Design review: a 75-residue minibinder against ribosome maturation factor RimM

The target is ribosome maturation factor RimM from Microvenator marinus, a protein that assists assembly of the small ribosomal subunit; the chain used here may be a single domain of it. Structures and binding outcomes alike were computed by models, and none was measured in a laboratory.

Target sequence: MTSNHRASCCDRNRTSGVFRHRRLSTVNGLIPFGKFGKTHGTQGEVRFWPYNAETEALKKGLVLVLDEIPRDPKGEPLLAQELKVESVRGSDRHFILRLKYVASREDAALLTNLTCSISREVLPKTDPDEWYQSDLIGLPVFTDEAHGREEIGRVAGFIDTPGPFEVMAVEGPRLNGRVLVLWRDEIVKDVNLQTGIVLAEFASWAPEGEELK

Starting binder sequence: SNNLLFLEVAGEKVLVPKGKKYAIFTKEGDSYTLYVFDENGNKIEERPVTKEEYERLPIEYLKQGYIVILIEKPQ

Structure prediction before any mutation:
């Protein structure tokens, strides 16, 4: 008997700083995307068939939203509803996915025959939404125009976390200590490797005079 | 006025959206702590956890619809 729920959350990717960050949509417009098949191997991979075999959306960083979450007999959820694609391989109609924090055959087997959807805004866009963490470290971080577009600090690093989101650490002499920012579209409004990062409605983190409540 | 919150966790300020549930685990040396926040930003739980719980509970909270954050405190 194995404790299959322990394997995924602490197996953080610690590779040489080559992480990819993607802006995730929070829109409520979900589009049916495809169906999971049998498990593949012992490391949590699963077969997947997109409804559109010509889709270009199925790639690392895509967030798959389960249409229904499998539950145990007591009603407890067995899988997270949002699953981030870590790798995609295969061709034609045969895709094999690795999903973040689905690291065992037992967890992958829960996906078999489930269907999923994606955000409408994930469909092909002209601009890339991916950056390496190493390219972001040291960039200046600004308030938005409504707050004067002032530099408040610089990117100090990133913290991996379970699920599709990362946490950005911001440090600077105007901040008393570091401030952690969950990387989401509601907060990170603009990313430009030449000019920096703009945060929505960002207020001073000084011990006094905080703008956010 | 804003759709954002600062969550205060073990001396850290964490900027997050409102309306989500958060389970935040901190690690400082060999000490681990769980903080749970409801959709309104109220802290509804703060307790020490074991290393085994720190390794297991994040996935359980993720399955329950929480946004899970792991924070290792700098030394």
């Amino acid at each position: 008997m194995t404790s299959n729920h322990r394997a995924s959350c602490c197996d953080r990717n610690r590779t040489s700083g080559v992480f990819r960050h993607r802006r995730l949509s929070t829109v409520n417009g979900l589009i049916p995307f495809g169906k999971f098949g049998k498990t593949h191997g012992t490391q949590g991979e699963v077969r997947f068939w997109p409804y559109n075999a010509e889709t270009e959306a199925l790639k690392k960083g895509l967030v798959l939203v389960l249409d229904e979450i499998p539950r145990d007999p007591k009603g407890e959820p067995l899988l997270a509803q949002e699953l981030k694609v870590e790798s995609v391989r295969g061709s034609d109609r045969h895709f094999i996915l690795r999903l973040k924090y689905v690291a065992s055959r037992e967890d992958a087997a829960l996906l078999t025959n489930l269907t999923c959807s994606i955000s409408r805004e994930v469909l092909p866009k002209t601009d890339p939404d991916e950056w390496y963490q190493s390219d972001l470290i040291g960039l200046p971080v600004f308030t938005d125009e409504a707050h004067g577009r002032e530099e408040i600090g610089r990117v100090a690093g990133f913290i991996d976390t379970p699920g599709p989101f990362e946490v950005m650490a911001v440090e600077g002499p105007r901040l008393n200590g570091r401030v952690l920012v969950l990387w989401r579209d509601e907060i990170v409004k603009d990313v430009n490797l030449q000019t920096g990062i703009v945060l929505a409605e960002f207020a001073s983190w000084a011990p006094e005079g905080e703008e956010l409540k | 006025s804003n759709n954002l919150l600062f969550l205060e966790v073990a001396g850290e300020k964490v900027l997050v959206p409102k309306g989500k549930k958060y389970a935040i685990f901190t690690k400082e040396g060999d000490s681990y702590t769980l903080y749970v926040f409801d959709e309104n930003g109220n802290k509804i739980e703060e307790r020490p956890v074991t290393k085994e719980e720190y390794e297991r509970l994040p996935i359980e909270y993720l399955k329950q619809g929480y946004i899970v954050i792991l924070i290792e405190k700098p030394q």

The site on the target combined a greasy surface with scattered charge. Val179, Leu180, Val181 and Leu182 lay on target strands, with Ile187, Phe202, Trp205 and Leu212 supplying more nonpolar surface nearby. Arg178, Arg184 and Glu186 brought charge, and the loop from Ile159 to Phe165 formed another edge. The binder met this site with its first two strands, the end of helix 1 and strand 6. Each candidate below was built on the reference, meaning the best design up to that point.

1. The first candidate carried the mutation Phe6Lys, in binder strand 1. The effect of Phe6Lys on binding was predicted to be strongly negative, and the starting design stayed the reference. Phe6 had rested against Val179, Trp205 and Leu212 of the target. The model could not place the lysine variant with confidence, so no new contacts could be read. A likely reason is that a charged side chain was poorly suited to a nonpolar patch.

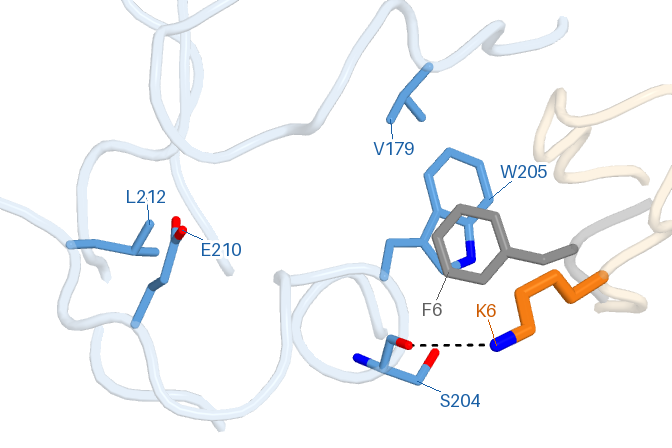
Close-up of Phe6Lys with target residues Val179, Trp205 and Leu212 among those drawn; the old side chain is gray, the new one orange and the target's residues blue. Only one of the repeated predictions is pictured each time, with dashes for its possible hydrogen bonds; the discussion ignores those that don't recur across predictions.

2. The next candidate carried Leu4Thr, also in strand 1. Outcome of Leu4Thr: predicted to destabilize the complex with the target by a large margin, so the reference was kept. Leu4 had covered the target's Glu186 and Ile187. With threonine the model gave no trustworthy placement. Threonine is smaller and more polar than leucine, and probably offered too little greasy surface here.

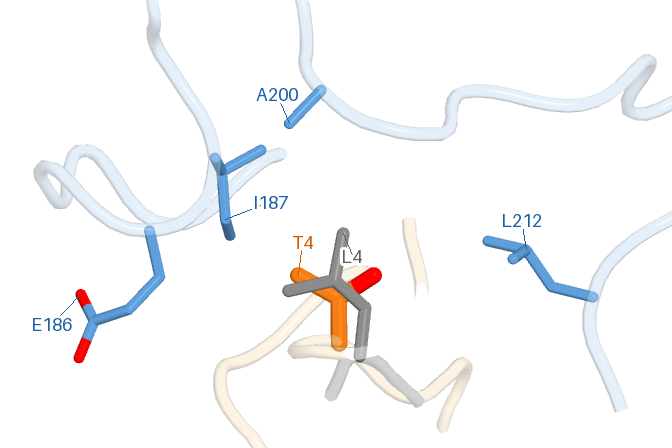
Close-up of Leu4Thr, with the variant laid onto the earlier design's pose, beside target residues Glu186, Ile187, Ala200 and Leu212.

3. This candidate returned to position 6 with Phe6Leu. The Phe6Leu variant's affinity probably rises above the running best, by a plain margin, and it became the new reference. Phe6 had touched Val179, Trp205 and Leu212; Leu6 instead met the target's Phe202 and Leu212. Neighboring binder residues picked up contacts as well: Lys13 with Val179, Leu15 with Trp205 and Pro17 with Ile187. The smaller side chain kept the position nonpolar and may have let those neighbors sit closer to the target.

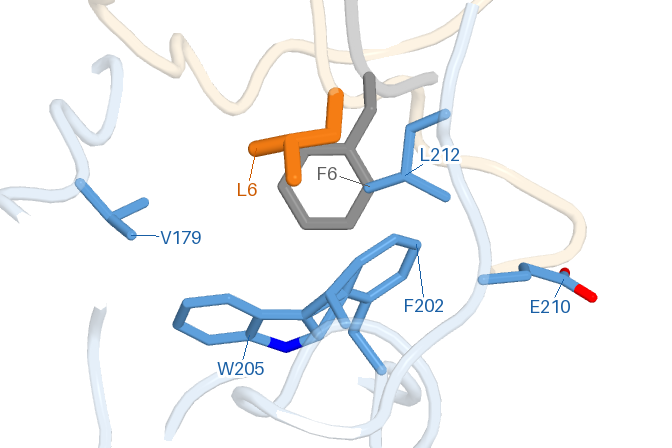
Close-up of Phe6Leu with target residues Val179, Phe202, Trp205 and Leu212 among those drawn.

4. Ser1Gln changed the first residue of the binder, in a loop. In the Ser1Gln variant, the interaction with the target was predicted to be preserved at about the same strength, and the reference did not change. Ser1 had only grazed the target's Glu201, Phe202 and Ser204, and Gln1 held no lasting contact at all. Elsewhere, binder Leu62 gained a contact with Gly163. With so little resting on the side chain at position 1, a near-level result was unsurprising.

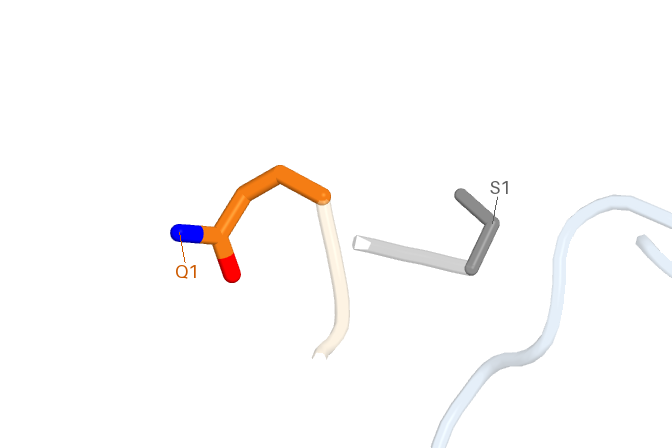
Close-up of Ser1Gln, with the old binder laid onto the new pose; no target residue is close enough to be drawn.

5. Leu15Phe enlarged a side chain in the middle of strand 2. Annotation for Leu15Phe: affinity-reducing, as predicted, by a plain margin; the reference was kept. Both residues shared backbone hydrogen bonds with the target's Leu180 and Leu182, and both touched Val181, Phe202 and Trp205. The contact with Ile187 was present with leucine and absent with phenylalanine. The larger ring was probably a poorer fit in this spot, although most contacts survived.

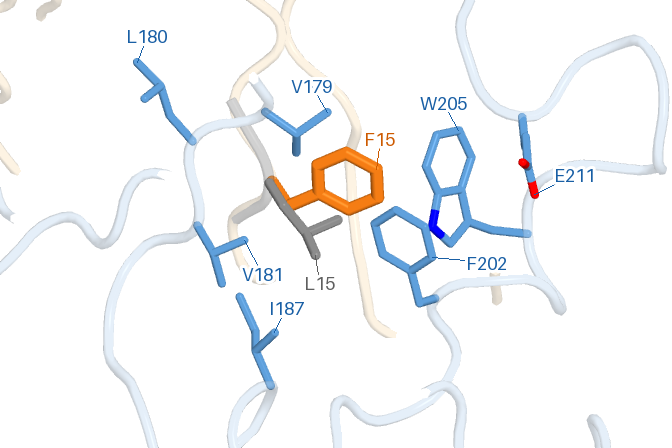
Close-up of Leu15Phe with target residues Val181, Ile187, Phe202 and Trp205 among those drawn.

6. Glu12Gly removed a side chain at the start of strand 2's contact with the target. The effect of Glu12Gly on binding was predicted to be negative, and the drop was large, so the reference stood. Glu12 had formed a salt bridge with the target's Arg178 and had also leaned on Leu180. Glycine has no side chain with which to do either, which probably accounts for much of the loss. The model settled on no reliable placement for the variant.

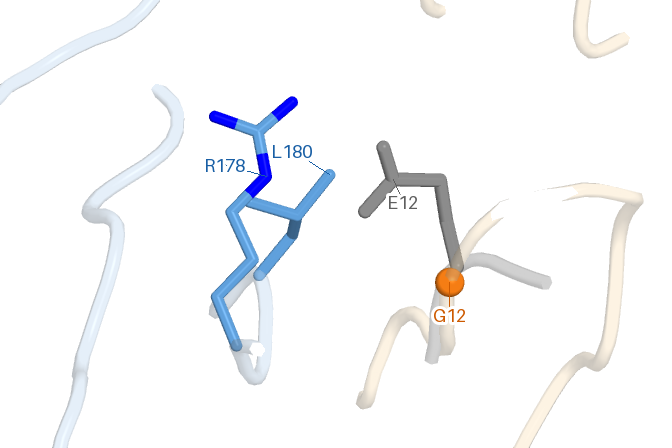
Close-up of Glu12Gly, with the variant laid onto the earlier design's pose, beside target residues Arg178 and Leu180.

7. Leu4His brought a second mutation to position 4. Outcome of Leu4His: predicted to destabilize the complex with the target severely, leaving the reference in place. In the reference at this stage, Leu4 lay against the target's Ile187, Ala200 and Phe202. The histidine variant could not be placed with confidence. Histidine, like the threonine tried earlier, is more polar than leucine, which probably suited these mostly nonpolar neighbors badly.

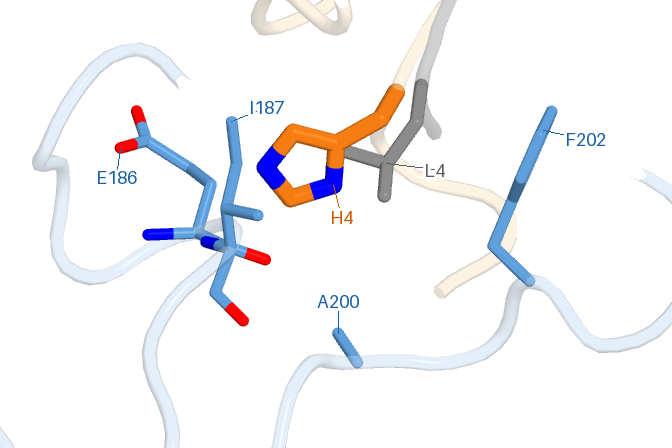
Close-up of Leu4His, with the variant laid onto the earlier design's pose, beside target residues Glu186, Ile187, Ala200 and Phe202.

8. Leu15Trp put the largest natural side chain at position 15. The Leu15Trp variant's affinity probably sinks far below the running best, and the reference was unchanged. Leu15 had touched Val181, Ile187, Phe202 and Trp205 of the target while its backbone bonded to Leu180 and Leu182. For tryptophan the model offered no dependable pose. Excess size is again the likeliest explanation, in line with the phenylalanine result.

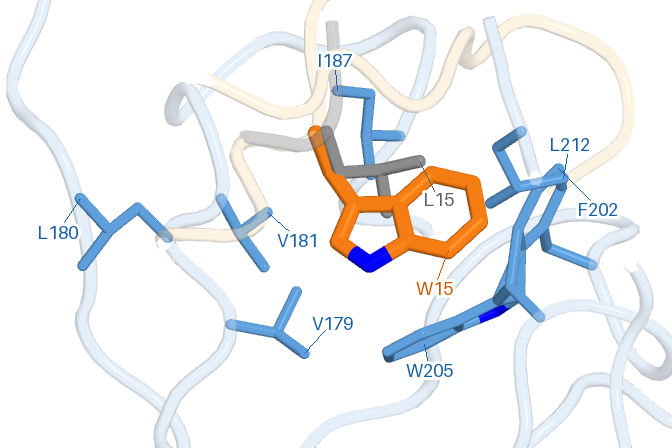
Close-up of Leu15Trp, with the variant laid onto the earlier design's pose, and target residues Val181, Ile187, Phe202 and Trp205 among those drawn.

9. Lys13Glu reversed the charge at position 13 in strand 2. In the Lys13Glu variant, the interaction with the target was predicted to be greatly weakened, and the reference was retained. Lys13 had rested on the target's Val179 and shared a backbone hydrogen bond with Leu180. The glutamate variant had no confident placement. A negative charge may be unwelcome at this position, but the contacts of the reference do not show why.

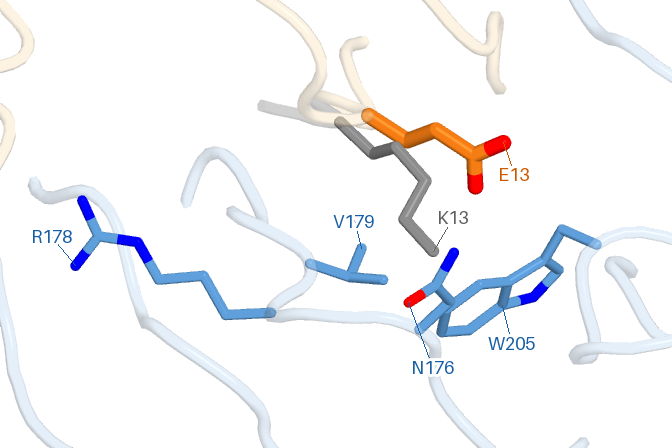
Close-up of Lys13Glu, with the variant laid onto the earlier design's pose, beside target residues Asn176, Arg178, Val179 and Trp205.

10. Leu6Pro placed proline at position 6, where the reference now had leucine. Annotation for Leu6Pro: affinity-reducing, predicted with a large effect, so Leu6 stayed. Leu6 had covered Phe202 and Leu212 of the target. The proline variant gave no pose that could be trusted. Proline is nonpolar, so polarity is not the issue; its rigid ring probably disturbed the binder strand instead.

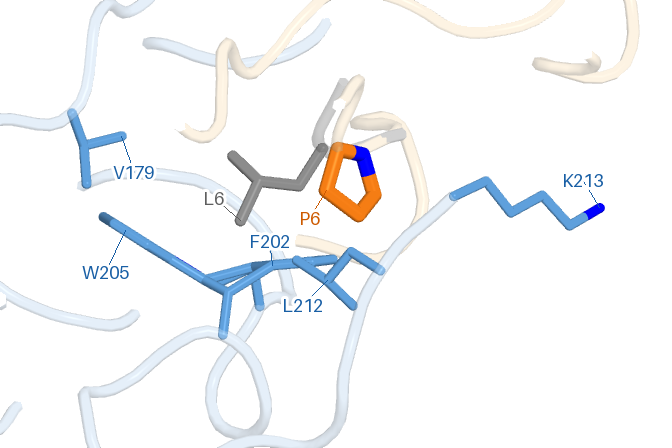
Close-up of Leu6Pro, with the variant laid onto the earlier design's pose, and target residues Val179, Phe202, Trp205 and Leu212 among those drawn.

11. Lys20Glu reversed a charge in a binder loop. The effect of Lys20Glu on binding was predicted to be positive, and by a large margin, so this candidate became the new reference. Lys20 had sat close to the target's Arg184, two positive charges near one another. Glu20 formed a salt bridge with that same arginine and rested against it. Replacing a repulsion with an attraction is the probable reason. Binder Leu62 also gained a contact with Gly163.

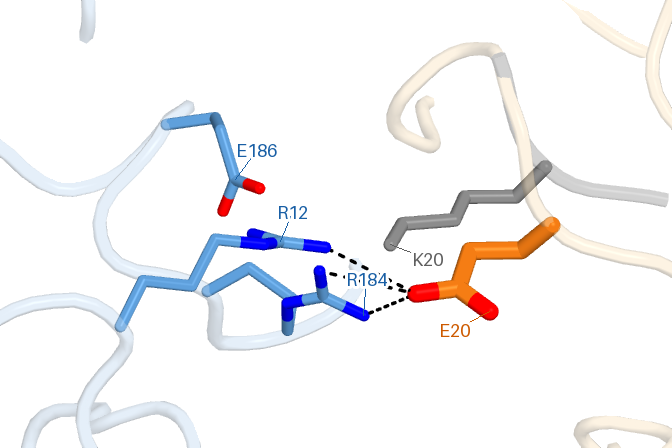
Close-up of Lys20Glu beside target residues Arg12, Arg184 and Glu186.

12. Lys13Gly stripped the side chain from position 13. Outcome of Lys13Gly: predicted to leave the complex with the target essentially unchanged, and the reference was kept. The lysine side chain had hydrogen-bonded to the backbone of the target's Leu175 and Asn176 and touched Val179. Glycine lost all of that but kept the backbone hydrogen bond with Leu180. Binder Ser1 gained a hydrogen bond and packing with Glu201, while Leu15 lost Trp205. The lysine side chain therefore seemed dispensable, which suggests that the earlier glutamate suffered from what it introduced.

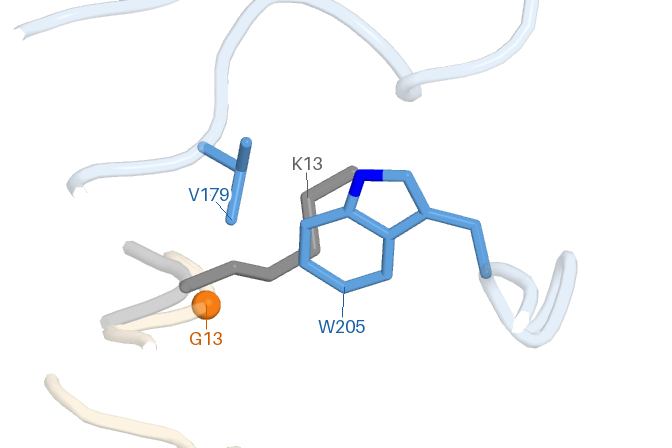
Close-up of Lys13Gly, with the old binder laid onto the new pose, beside target residues Val179 and Trp205.

13. Leu15Tyr tested another aromatic residue at position 15. The Leu15Tyr variant's affinity probably sinks below the running best, by a plain margin, so leucine remained. Tyr15 kept the backbone bonds with Leu180 and Leu182 and the contacts with Ile187, Phe202 and Trp205. It even added Val181 and side-chain hydrogen bonds to the backbone of the target's Ala200 and Phe202. The contacts alone do not explain the decline; the cost of fitting a larger ring is a plausible inference.

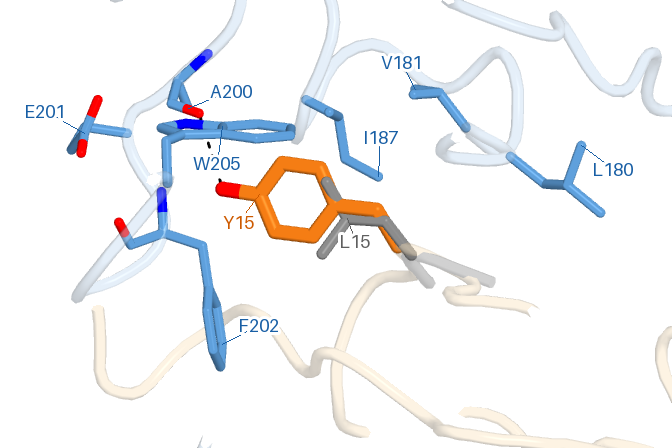
Close-up of Leu15Tyr with target residues Val181, Ile187, Ala200, Phe202 and Trp205 among those drawn.

14. Glu20Ile replaced the loop glutamate with a nonpolar residue. In the Glu20Ile variant, the interaction with the target was predicted to be plainly weakened, and Glu20 was retained. Glu20 had held Arg184 of the target through a salt bridge and close packing. Ile20 merely brushed against that arginine. An uncharged side chain cannot replace the salt bridge, which probably explains the loss.

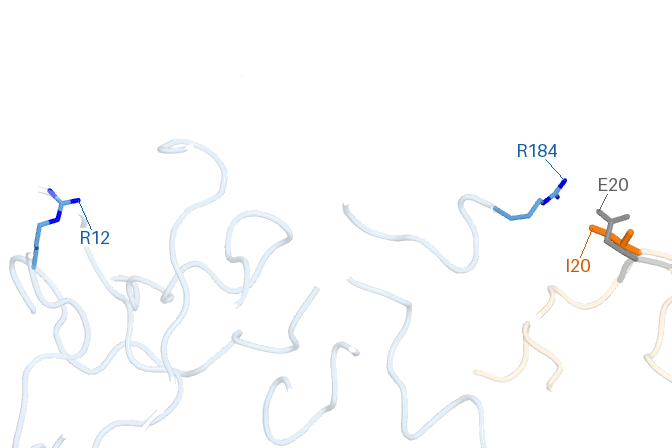
Close-up of Glu20Ile beside target residues Arg12 and Arg184.

15. Val14Ile lengthened a nonpolar side chain in strand 2. Annotation for Val14Ile: affinity-neutral, by prediction, and the reference stayed as it was. Valine and isoleucine both lay against the target's Leu180, and no other contact changed. The two side chains are alike in character and differ little in size, so a level result fits.

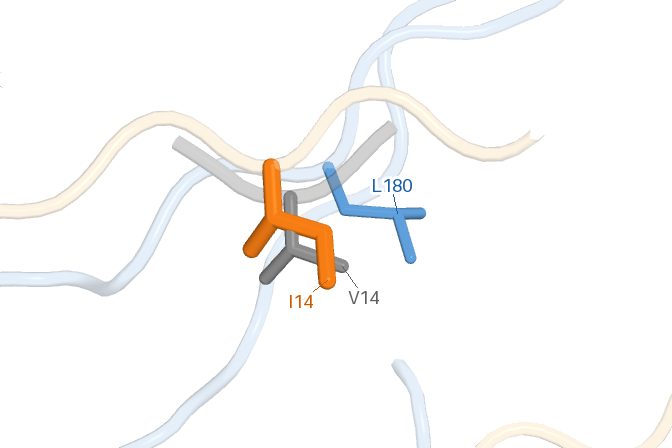
Close-up of Val14Ile beside target residue Leu180.

16. Pro17Phe introduced an aromatic ring at the far end of strand 2. The effect of Pro17Phe on binding was predicted to be negative, with a large loss, and the reference was not replaced. Pro17 had touched Arg184, Glu186 and Ile187 of the target. Phe17 kept the first two, gave up Ile187 and gained Leu182, while binder Leu4 lost its contact with Glu186. These modest shifts do not fully account for so large a drop; the bulk of the ring may have been a burden.

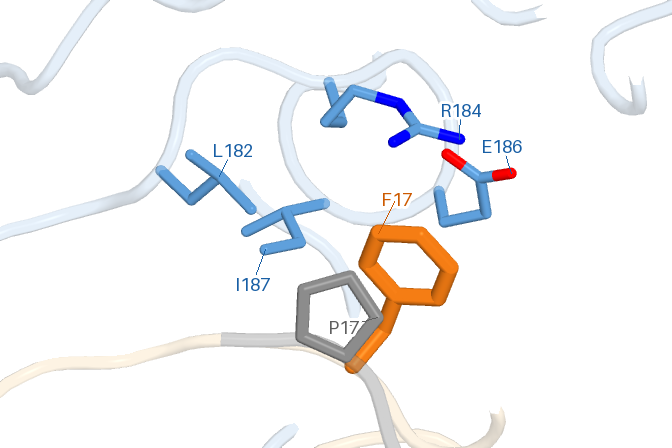
Close-up of Pro17Phe beside target residues Leu182, Arg184, Glu186 and Ile187.

The best design overall was the Lys20Glu candidate, which also carried Phe6Leu. It was predicted to bind far better than the starting design, and the model placed its interface with confidence.

Final binder sequence: SNNLLLLEVAGEKVLVPKGEKYAIFTKEGDSYTLYVFDENGNKIEERPVTKEEYERLPIEYLKQGYIVILIEKPQ

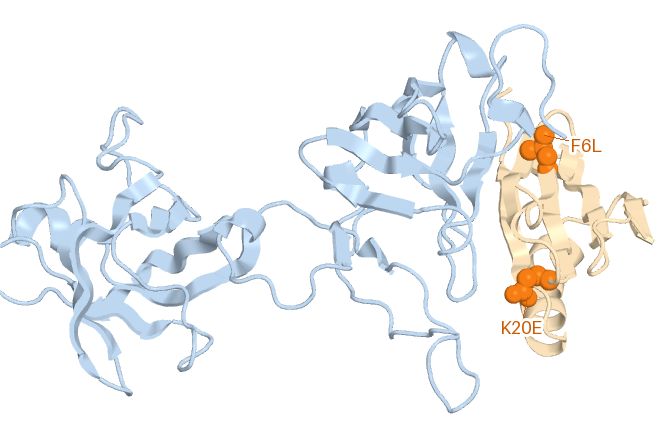
The whole final complex, with the target pale blue, the binder pale orange and the side chains that differ from the start shown as orange spheres.

What this target wants from a binder, as far as the predictions go, is a nonpolar first strand, a compact second strand and charges matched to its arginines. Position 4 favored leucine against Ile187 and Phe202, and the more polar threonine and histidine both fared badly. Position 6 favored leucine over phenylalanine, while lysine and proline were strongly disfavored. Position 15 favored leucine over all three aromatic residues tried, even when tyrosine added contacts, so a longer contact list should not be taken as proof of a better fit.

Charge mattered most clearly at two places. A glutamate at position 20 facing Arg184 was favored over both lysine and isoleucine, and the glutamate at position 12 facing Arg178 appeared worth keeping, though only glycine was tested there. Position 13 tolerated the loss of its side chain but not a glutamate. Positions 1 and 14 accepted the single changes tried and offered no gain. Proline at position 17 was favored over phenylalanine, for reasons that remain partly open. The contacts made by helix 1 and strand 6 were never tested by mutation, so their importance is unknown.